# Mutations in a nanobody designed against a cyclic nucleotide-binding domain-containing protein

The starting design is a 118-residue nanobody (VHH) that sits mainly against the strands of a cyclic nucleotide-binding domain-containing protein from Spirochaetota.

Target sequence: MAQRVLLYKANERIIEAGKLESRMYIILEGVVEISLSDRQNSVVVAELKKGDFFGEISLFNNSPRSATVTAVQDVKLAYIDNIDQLKAFLMRNPAFAAKMVHILAQRLAKTDAILMGKVSELNRLKLTRDV

Starting design: QVQLQESGGGLVQPGGSLRLSCAASGSTLEDHYVGWYRQVPGKERELVATISSTNVAQFADSARGRFTISRGNAKNTVYLQMNNLKPEDTAVYYCWSLKSGEYGPGTWGQGTQVTVSS

Computed backbone of the complex, before any changes:
């Protein structure tokens, strides 16, 4: 019986930008890189490893892939094809569900801190006009 | 937040060698994806080499076989060993890093000049 696992070799593409696919992946072993393409240029924007996940935005939004994901080394991935499968996976794996929420909360906190810094900068610039 | 400082650039004759260093402060590079890029004036930065947080190295075609990349974790430094240098390797070389697990543009060093001429 399939255990919803895929294996990729180093340098294989797992997700290709522009494709209409909604599959989410969870990294069980190895390392992947996330890259963006602008015409002919490719820029690395993330490295993800065991315990990380990717492809979730397309799963939730049913949108074309915005990035390319490539195996840096041999990787082993769990995969989830739709929201119902995600719900079932999280119900069976509550530790991962807690981890996923924790990661998202940490990212939100970082974004809030950056935003608060920018708001403070704007307010400081307004005060310098009054001085 | 990590801060990067490159060193080891300079003037070298064709066929010569240089070792570039990317020293980090403010955070460890041990859990970072680290890369070396280079830029010739008027052109876009191009990737030269990367080393993953798990020490897997990758190279651009122009560098493969001549360059190696390694970590000195005790010194919080990543090295680019450049051998058999050619005039085409003349550029400003930049270190770049991104913490594993994070999305973003990463952090750049200020660059070090490498000039290969007779």
């Amino acid at each position: 019986m399939a255990q919803r696992v895929l294996l990729y070799k180093a340098n294989e593409r797992i997700i290709e930008a522009g494709k209409l696919e909604s599959r989410m992946y969870i990294i069980l072993e190895g390392v992947v890189e996330i890259s963006l393409s602008d015409r002919q240029n490719s820029v690395v924007v993330a490295e993800l490893k065991k315990g990380d996940f990717f492809g979730e935005i397309s799963l939730f939004n049913n949108s074309p892939r915005s990035a390319t994901v490539t195996a840096v080394q041999d990787v082993k991935l769990a995969y989830i094809d739709n929201i119902d499968q995600l719900k079932a996976f999280l119900m069976r794996n509550p530790a991962f569900a807690a981890k996923m929420v924790h990661i998202l909360a940490q990212r939100l906190a970082k974004t809030d801190a950056i935003l608060m810094g920018k708001v403070s900068e704007l307010n400081r610039l307004k005060l310098t006009r009054d001085v | 937040q990590v801060q990067l400082q490159e060193s080891g650039g300079g003037l070298v004759q064709p066929g010569g060698s240089l070792r570039l260093s990317c020293a980090a402060s403010g955070s460890t590079l041990e859990d970072h994806y680290v890369g070396w890029y280079r830029q010739v004036p008027g052109k876009e930065r191009e990737l030269v080499a990367t080393i993953s947080s798990t020490n897997v190295a990758q190279f651009a075609d122009s560098a493969r076989g001549r360059f190696t990349i390694s970590r000195g974790n005790a010194k919080n430094t990543v090295y680019l060993q450049m051998n058999n240098l050619k005039p085409e390797d003349t550029a400003v070389y930049y270190c770049w890093s991104l913490k594993s697990g994070e999305y973003g543009p990463g952090t750049w060093g200020q660059g070090t000049q490498v000039t290969v001429s007779s």

All structures and outcomes described here are computed predictions, and none has been measured. Residues are numbered sequentially along each chain, not by an antibody convention.

The binder's CDR3 loop runs along a target strand, with Gly101 and Gly104 hydrogen-bonded backbone to backbone with target Glu47 and Val45. Between them, binder Glu102 forms a salt bridge with target Lys110, and Tyr103 rests on a largely hydrophobic patch. CDR1 meets target Glu33 and Lys49, while CDR2 reaches target Asn11, Glu47, Val72 and Gln73. Each variant is built on the best design so far, the incumbent, and is compared with it.

1. Introduced into the starting design, T54S produces a large loss in predicted binding. In CDR2, Thr54 lies against target Val31 and hydrogen-bonds to target Gln73, whereas the serine variant cannot be placed reliably on the target. Serine keeps the hydroxyl but lacks the methyl group, which may supply packing or hold the hydroxyl in position. Thr54 stays.

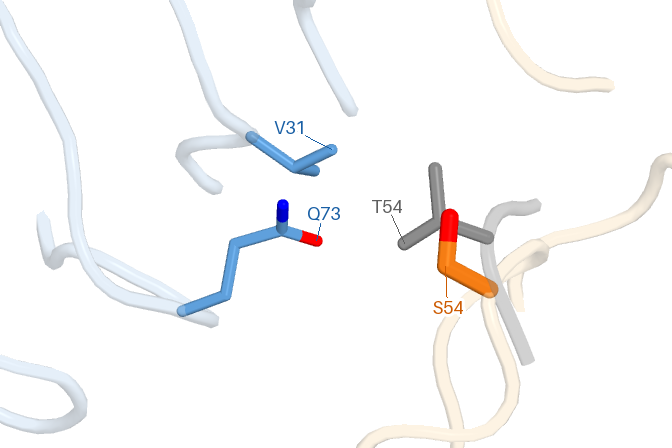
T54S is shown beside target Val31 and Gln73, with the old side chain in gray, the new one in orange and target residues in blue. Only one of the repeated predictions is pictured each time, with dashes for its possible hydrogen bonds; a bond that most other predictions lack is treated as absent in the text.

2. With S52N, the binder is predicted to hold the target far more loosely. Ser52 of CDR2 only grazes target Glu47 and Val72, and no dependable binding mode emerges with asparagine. Such light contact does not explain so large a loss, although the site may have room for only a small side chain. The mutation is dropped.

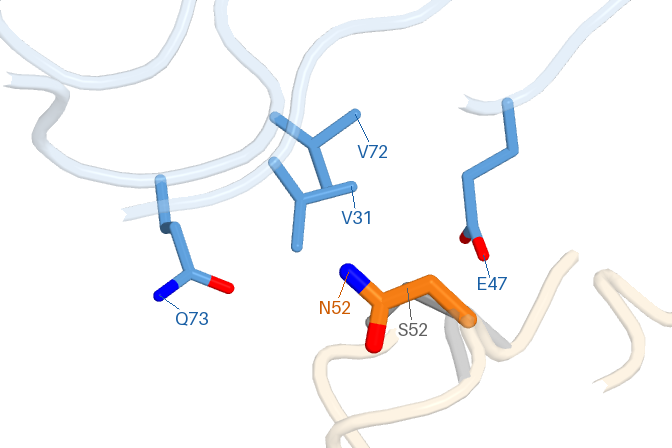
The S52N variant is laid onto the earlier design's pose, near target Val31, Glu47, Val72 and Gln73.

3. The sequence containing D31N/S53K is modelled as binding much more weakly. In the incumbent, Asp31 of CDR1 forms a salt bridge with target Lys49, and Ser53 of CDR2 hydrogen-bonds to target Glu47 through both backbone and side chain. The variant, whose placement is uncertain, removes the charge at one site and replaces a short hydroxyl side chain with a long cation at the other. Either change could be responsible, and neither is kept.

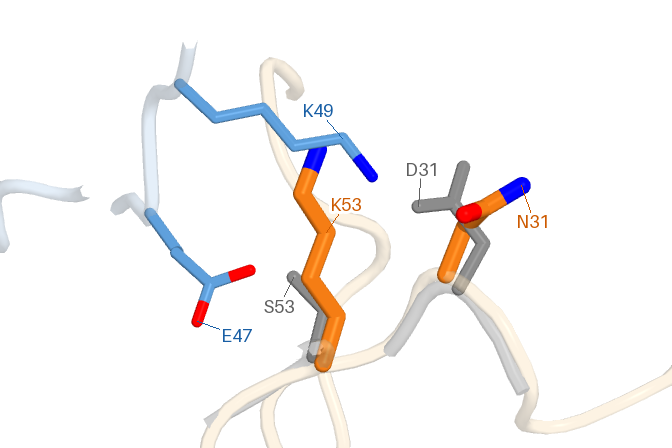
The D31N/S53K variant is superimposed on the earlier design's pose, with target Glu47 and Lys49.

4. Against the incumbent, W96F/S100R is computed to be far weaker. In CDR3, Trp96 covers target Val44 and Ser100 hydrogen-bonds to target Glu47. Phenylalanine offers less surface, and arginine may be too bulky despite having a charge complementary to Glu47. The variant has no well-defined pose, and the two effects cannot be separated. The starting design remains the incumbent.

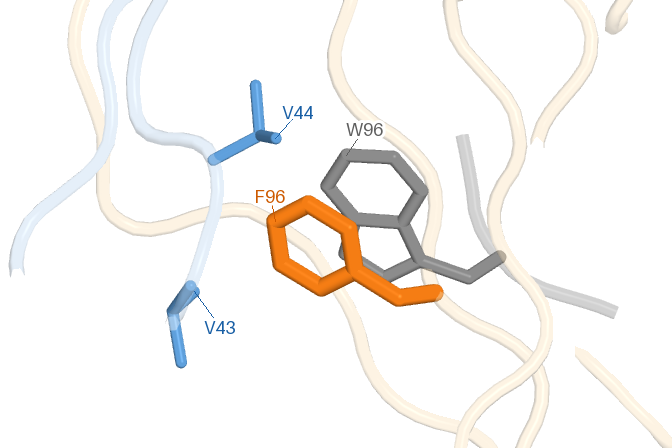
W96F is shown with target Val43 and Val44.

5. After Q58R/E102Q, the binder shows a large gain in predicted affinity. Gln58 of CDR2 hydrogen-bonds to target Asn11. Arg58 keeps that bond, adds a salt bridge to target Glu33 and lies against target Val72. In CDR3, Gln102 gives up the salt bridge that Glu102 makes with target Lys110 and only brushes the surface. The contacts suggest that arginine's reach and charge drive the gain, but neither mutation is tested alone. Both are carried forward in the new incumbent.

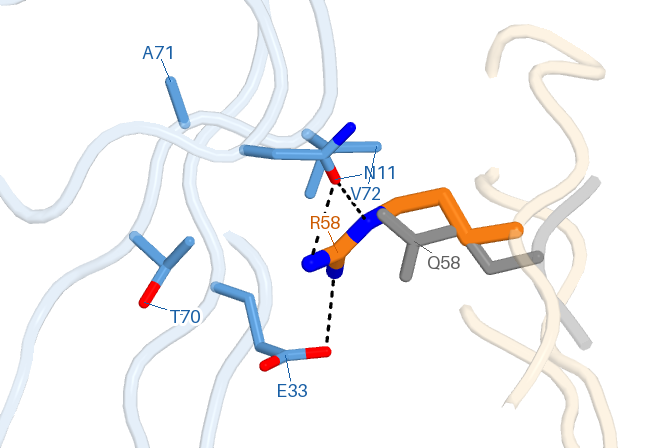
Q58R is shown among target Asn11, Glu33, Thr70, Ala71 and Val72.

6. Introduced into the incumbent, Y103N causes a steep loss in modelled binding. Tyr103 of CDR3 rests against target Ile34, Ala46, Leu48 and Arg107, while the asparagine variant finds no convincing position on the target. A small polar amide probably cannot replace an aromatic ring over this mostly nonpolar patch. Tyr103 is retained.

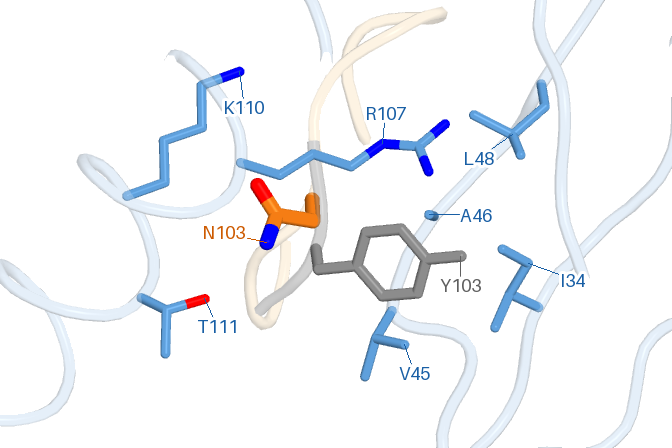
Y103N is shown with nearby target residues, including Ile34, Ala46, Leu48 and Arg107.

7. With Y33I, the binder is expected to bind more tightly. Tyr33 of CDR1 hydrogen-bonds to target Glu33 and lies against that residue, Val44 and Glu47. Ile33 keeps the packing with Glu33 and Glu47 but loses the hydrogen bond and the Val44 contact, and binder Leu98 no longer meets target Val45 and Ala46. These losses do not explain the improvement; a compact aliphatic side chain may simply fit the space better. This variant becomes the incumbent.

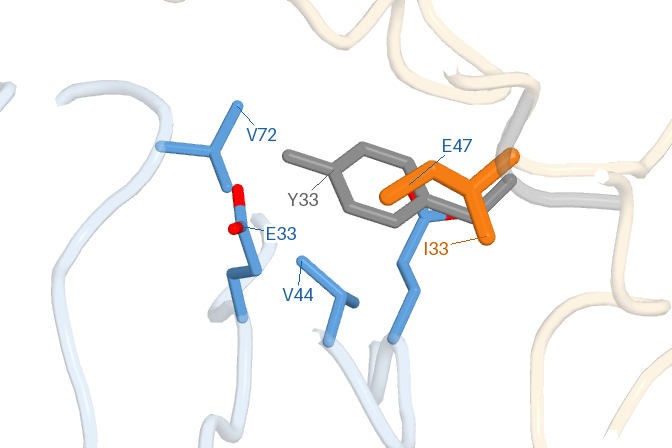
Y33I is shown with target Glu33, Val44, Glu47 and Val72.

8. The sequence containing V56S/R58H is predicted to bind more loosely. In CDR2, Ser56 still touches target Val72, as valine does. His58 hydrogen-bonds to target Glu33 but lacks arginine's salt bridge, its bond to target Asn11 and its contact with target Thr70 and Val72. The shorter, mostly neutral histidine is the likelier cause, though the serine may contribute. Both mutations are set aside.

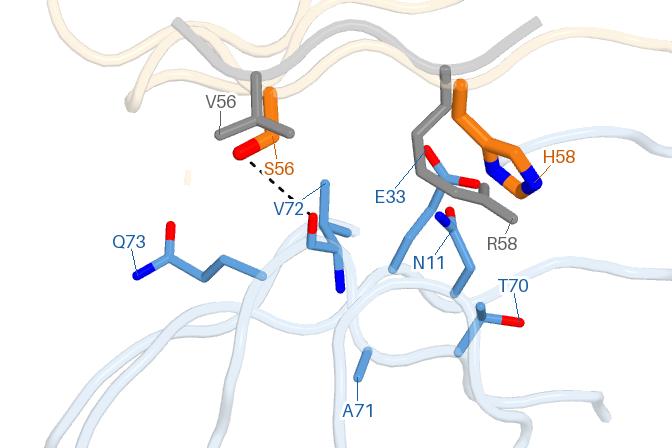
V56S/R58H is shown with target Asn11, Glu33 and the stretch from Thr70 to Gln73.

9. Compared with the incumbent, V56I is about equivalent in computed binding. Valine and isoleucine at this CDR2 position both rest on target Val72, and the added carbon appears to find no new partner. The incumbent keeps Val56.

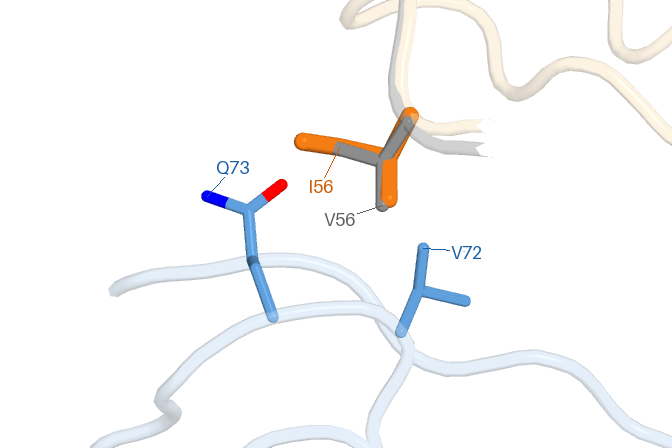
V56I is shown beside target Val72 and Gln73.

10. After S53D, the binder shows a large loss in predicted affinity. Ser53 of CDR2 hydrogen-bonds to target Glu47, and with aspartate there the complex is no longer modelled with confidence. A carboxylate would be expected to repel Glu47. The earlier variant with lysine here also fares badly, which is consistent with a need for a small hydrogen-bond donor, although that variant carries a second mutation. Ser53 stays.

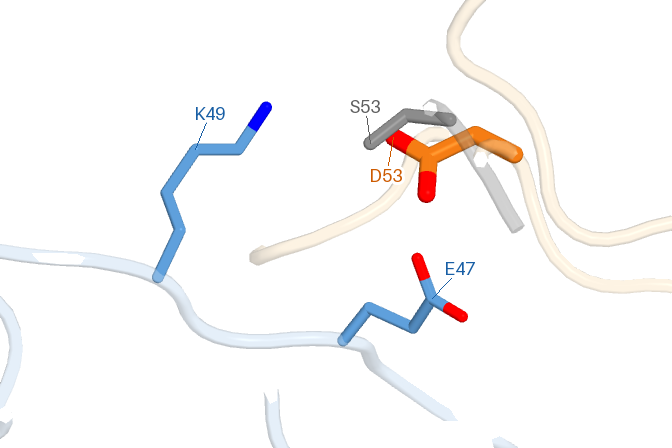
S53D is shown with target Glu47 and Lys49.

11. Introduced into the incumbent, I33K lowers predicted binding. Where Ile33 only lies against target Glu33 and Glu47, Lys33 forms a salt bridge with Glu33 and touches target Val44 and Glu47. Binder Val56, Arg58 and Leu98 gain contacts with target Gln73, Ala71 and Val45, respectively. However, binder Asp31 loses its salt bridge to target Lys49, and framework Tyr37 loses its hydrogen bond to the backbone of target Val44. These losses, along with the cost of stripping water from a lysine, may outweigh the new ion pair. Ile33 is retained.

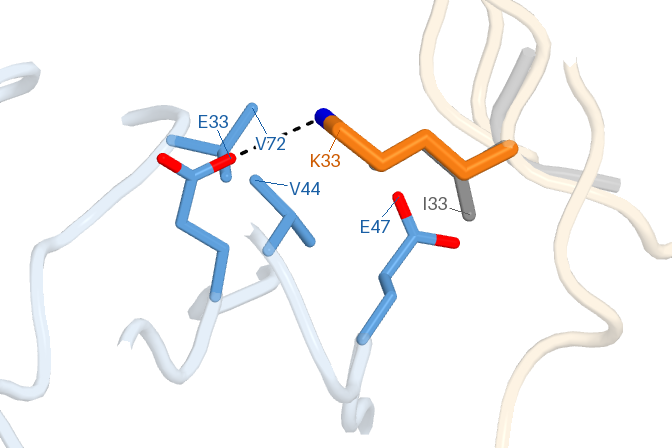
I33K is shown among target Glu33, Val44, Glu47 and Val72.

12. With S52R, the binder is modelled as binding far more loosely. Ser52 makes only glancing contact with target Glu47 and Val72, and the arginine variant has no reliable placement despite the acidic residues nearby. Both a neutral and a charged replacement now fare poorly, which suggests that size is the constraint at this CDR2 position. The incumbent is unchanged.

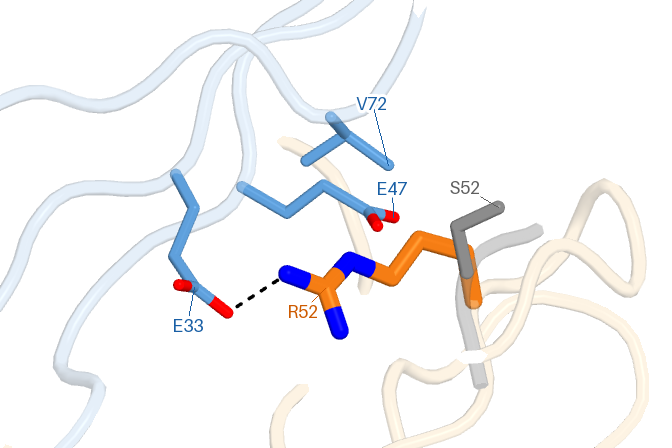
S52R is shown near target Glu33, Glu47 and Val72.

13. The sequence containing R58S/G101N is expected to bind much less tightly. Ser58 keeps none of arginine's contacts with target Asn11, Glu33, Thr70 and Val72, and binder Ile33 also loses touch with Glu33. In CDR3, Asn101 preserves glycine's backbone bond with target Glu47 and adds a hydrogen bond to the backbone of target Lys49. The contacts point to position 58, but replacing a flexible glycine could also strain the loop. Neither mutation is carried forward.

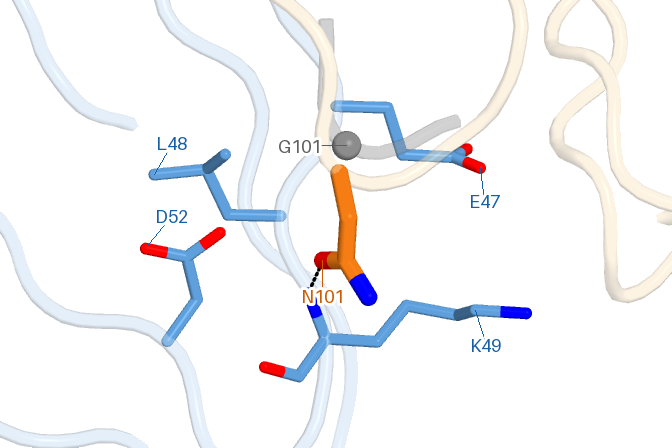
G101N is shown with target Glu47, Leu48, Lys49 and Asp52.

14. Against the incumbent, R58E is predicted to be weaker. Glu58 only skims target Asn11 and Val72, and it cannot reproduce arginine's salt bridge with the like-charged target Glu33. Binder Ile33 again loses contact with Glu33, and a new backbone hydrogen bond from Tyr103 to target Lys110 does not appear to compensate. This single mutation supports the inference that a long cation suits position 58, and Arg58 stays.

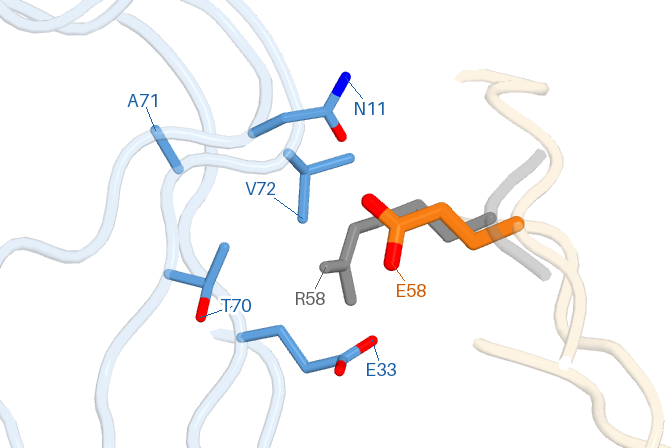
R58E is shown among target Asn11, Glu33, Thr70, Ala71 and Val72.

15. After E30D/V56I, predicted affinity is roughly level with that of the incumbent. Neither Glu30 nor Asp30 in CDR1 makes lasting contact with the target, and Ile56 again rests on target Val72 as valine does. Both conservative changes seem to leave the interface much as it is, and neither is adopted.

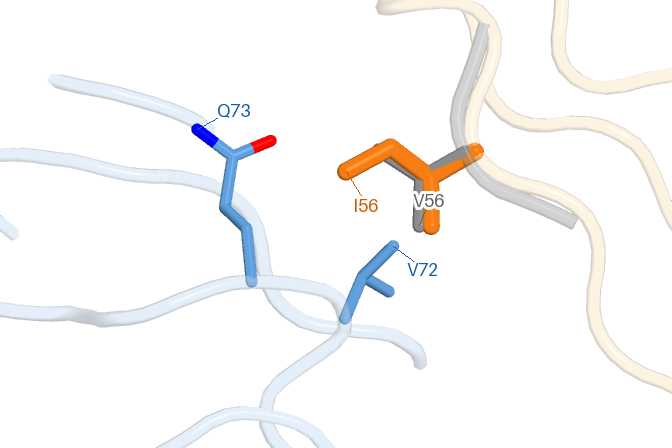
V56I, from the E30D/V56I variant, is shown with target Val72 and Gln73.

The best design overall carries Y33I/Q58R/E102Q. It is predicted to bind far better than the starting design, and its interface is modelled with confidence.

Final design: QVQLQESGGGLVQPGGSLRLSCAASGSTLEDHIVGWYRQVPGKERELVATISSTNVARFADSARGRFTISRGNAKNTVYLQMNNLKPEDTAVYYCWSLKSGQYGPGTWGQGTQVTVSS

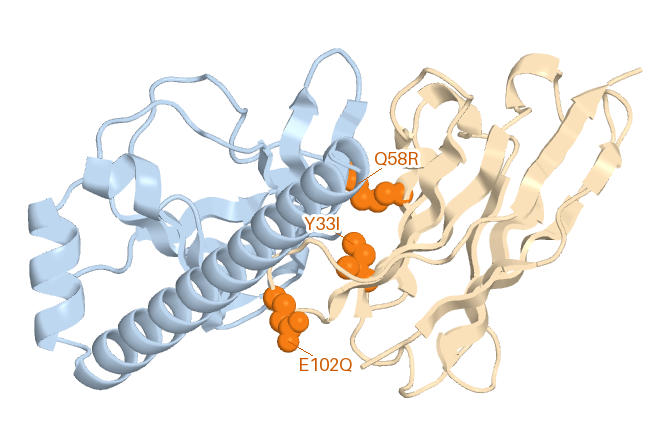
The whole final complex is shown with the target in pale blue, the binder in pale orange and the Y33I/Q58R/E102Q side chains as orange spheres.

For this target, the predictions favor a CDR3 whose backbone pairs with target Val45 and Glu47 and which places a large aromatic side chain, Tyr103, over target Ile34, Ala46 and Arg107. Around target Glu33, they favor a long cation at binder position 58 and a compact hydrophobic residue at position 33. The rest of CDR2 does best with small hydroxyl-bearing residues at three positions: Ser52 where space seems tight, Ser53 bonded to target Glu47 and Thr54 bonded to target Gln73. Binder Asp31, Trp96, Ser100 and Gly101 appear worth keeping, though each is changed only in a pair. Conservative changes at positions 30 and 56 are tolerated, and the salt bridge to target Lys110 appears dispensable when Arg58 is present.

In the binder, the predictions disfavor bulk at position 52, an acid at 53 or 58, loss of the methyl group at 54 and a small polar residue at 103. They also disfavor lysine at 33, which shows that a new salt bridge does not by itself ensure tighter modelled binding.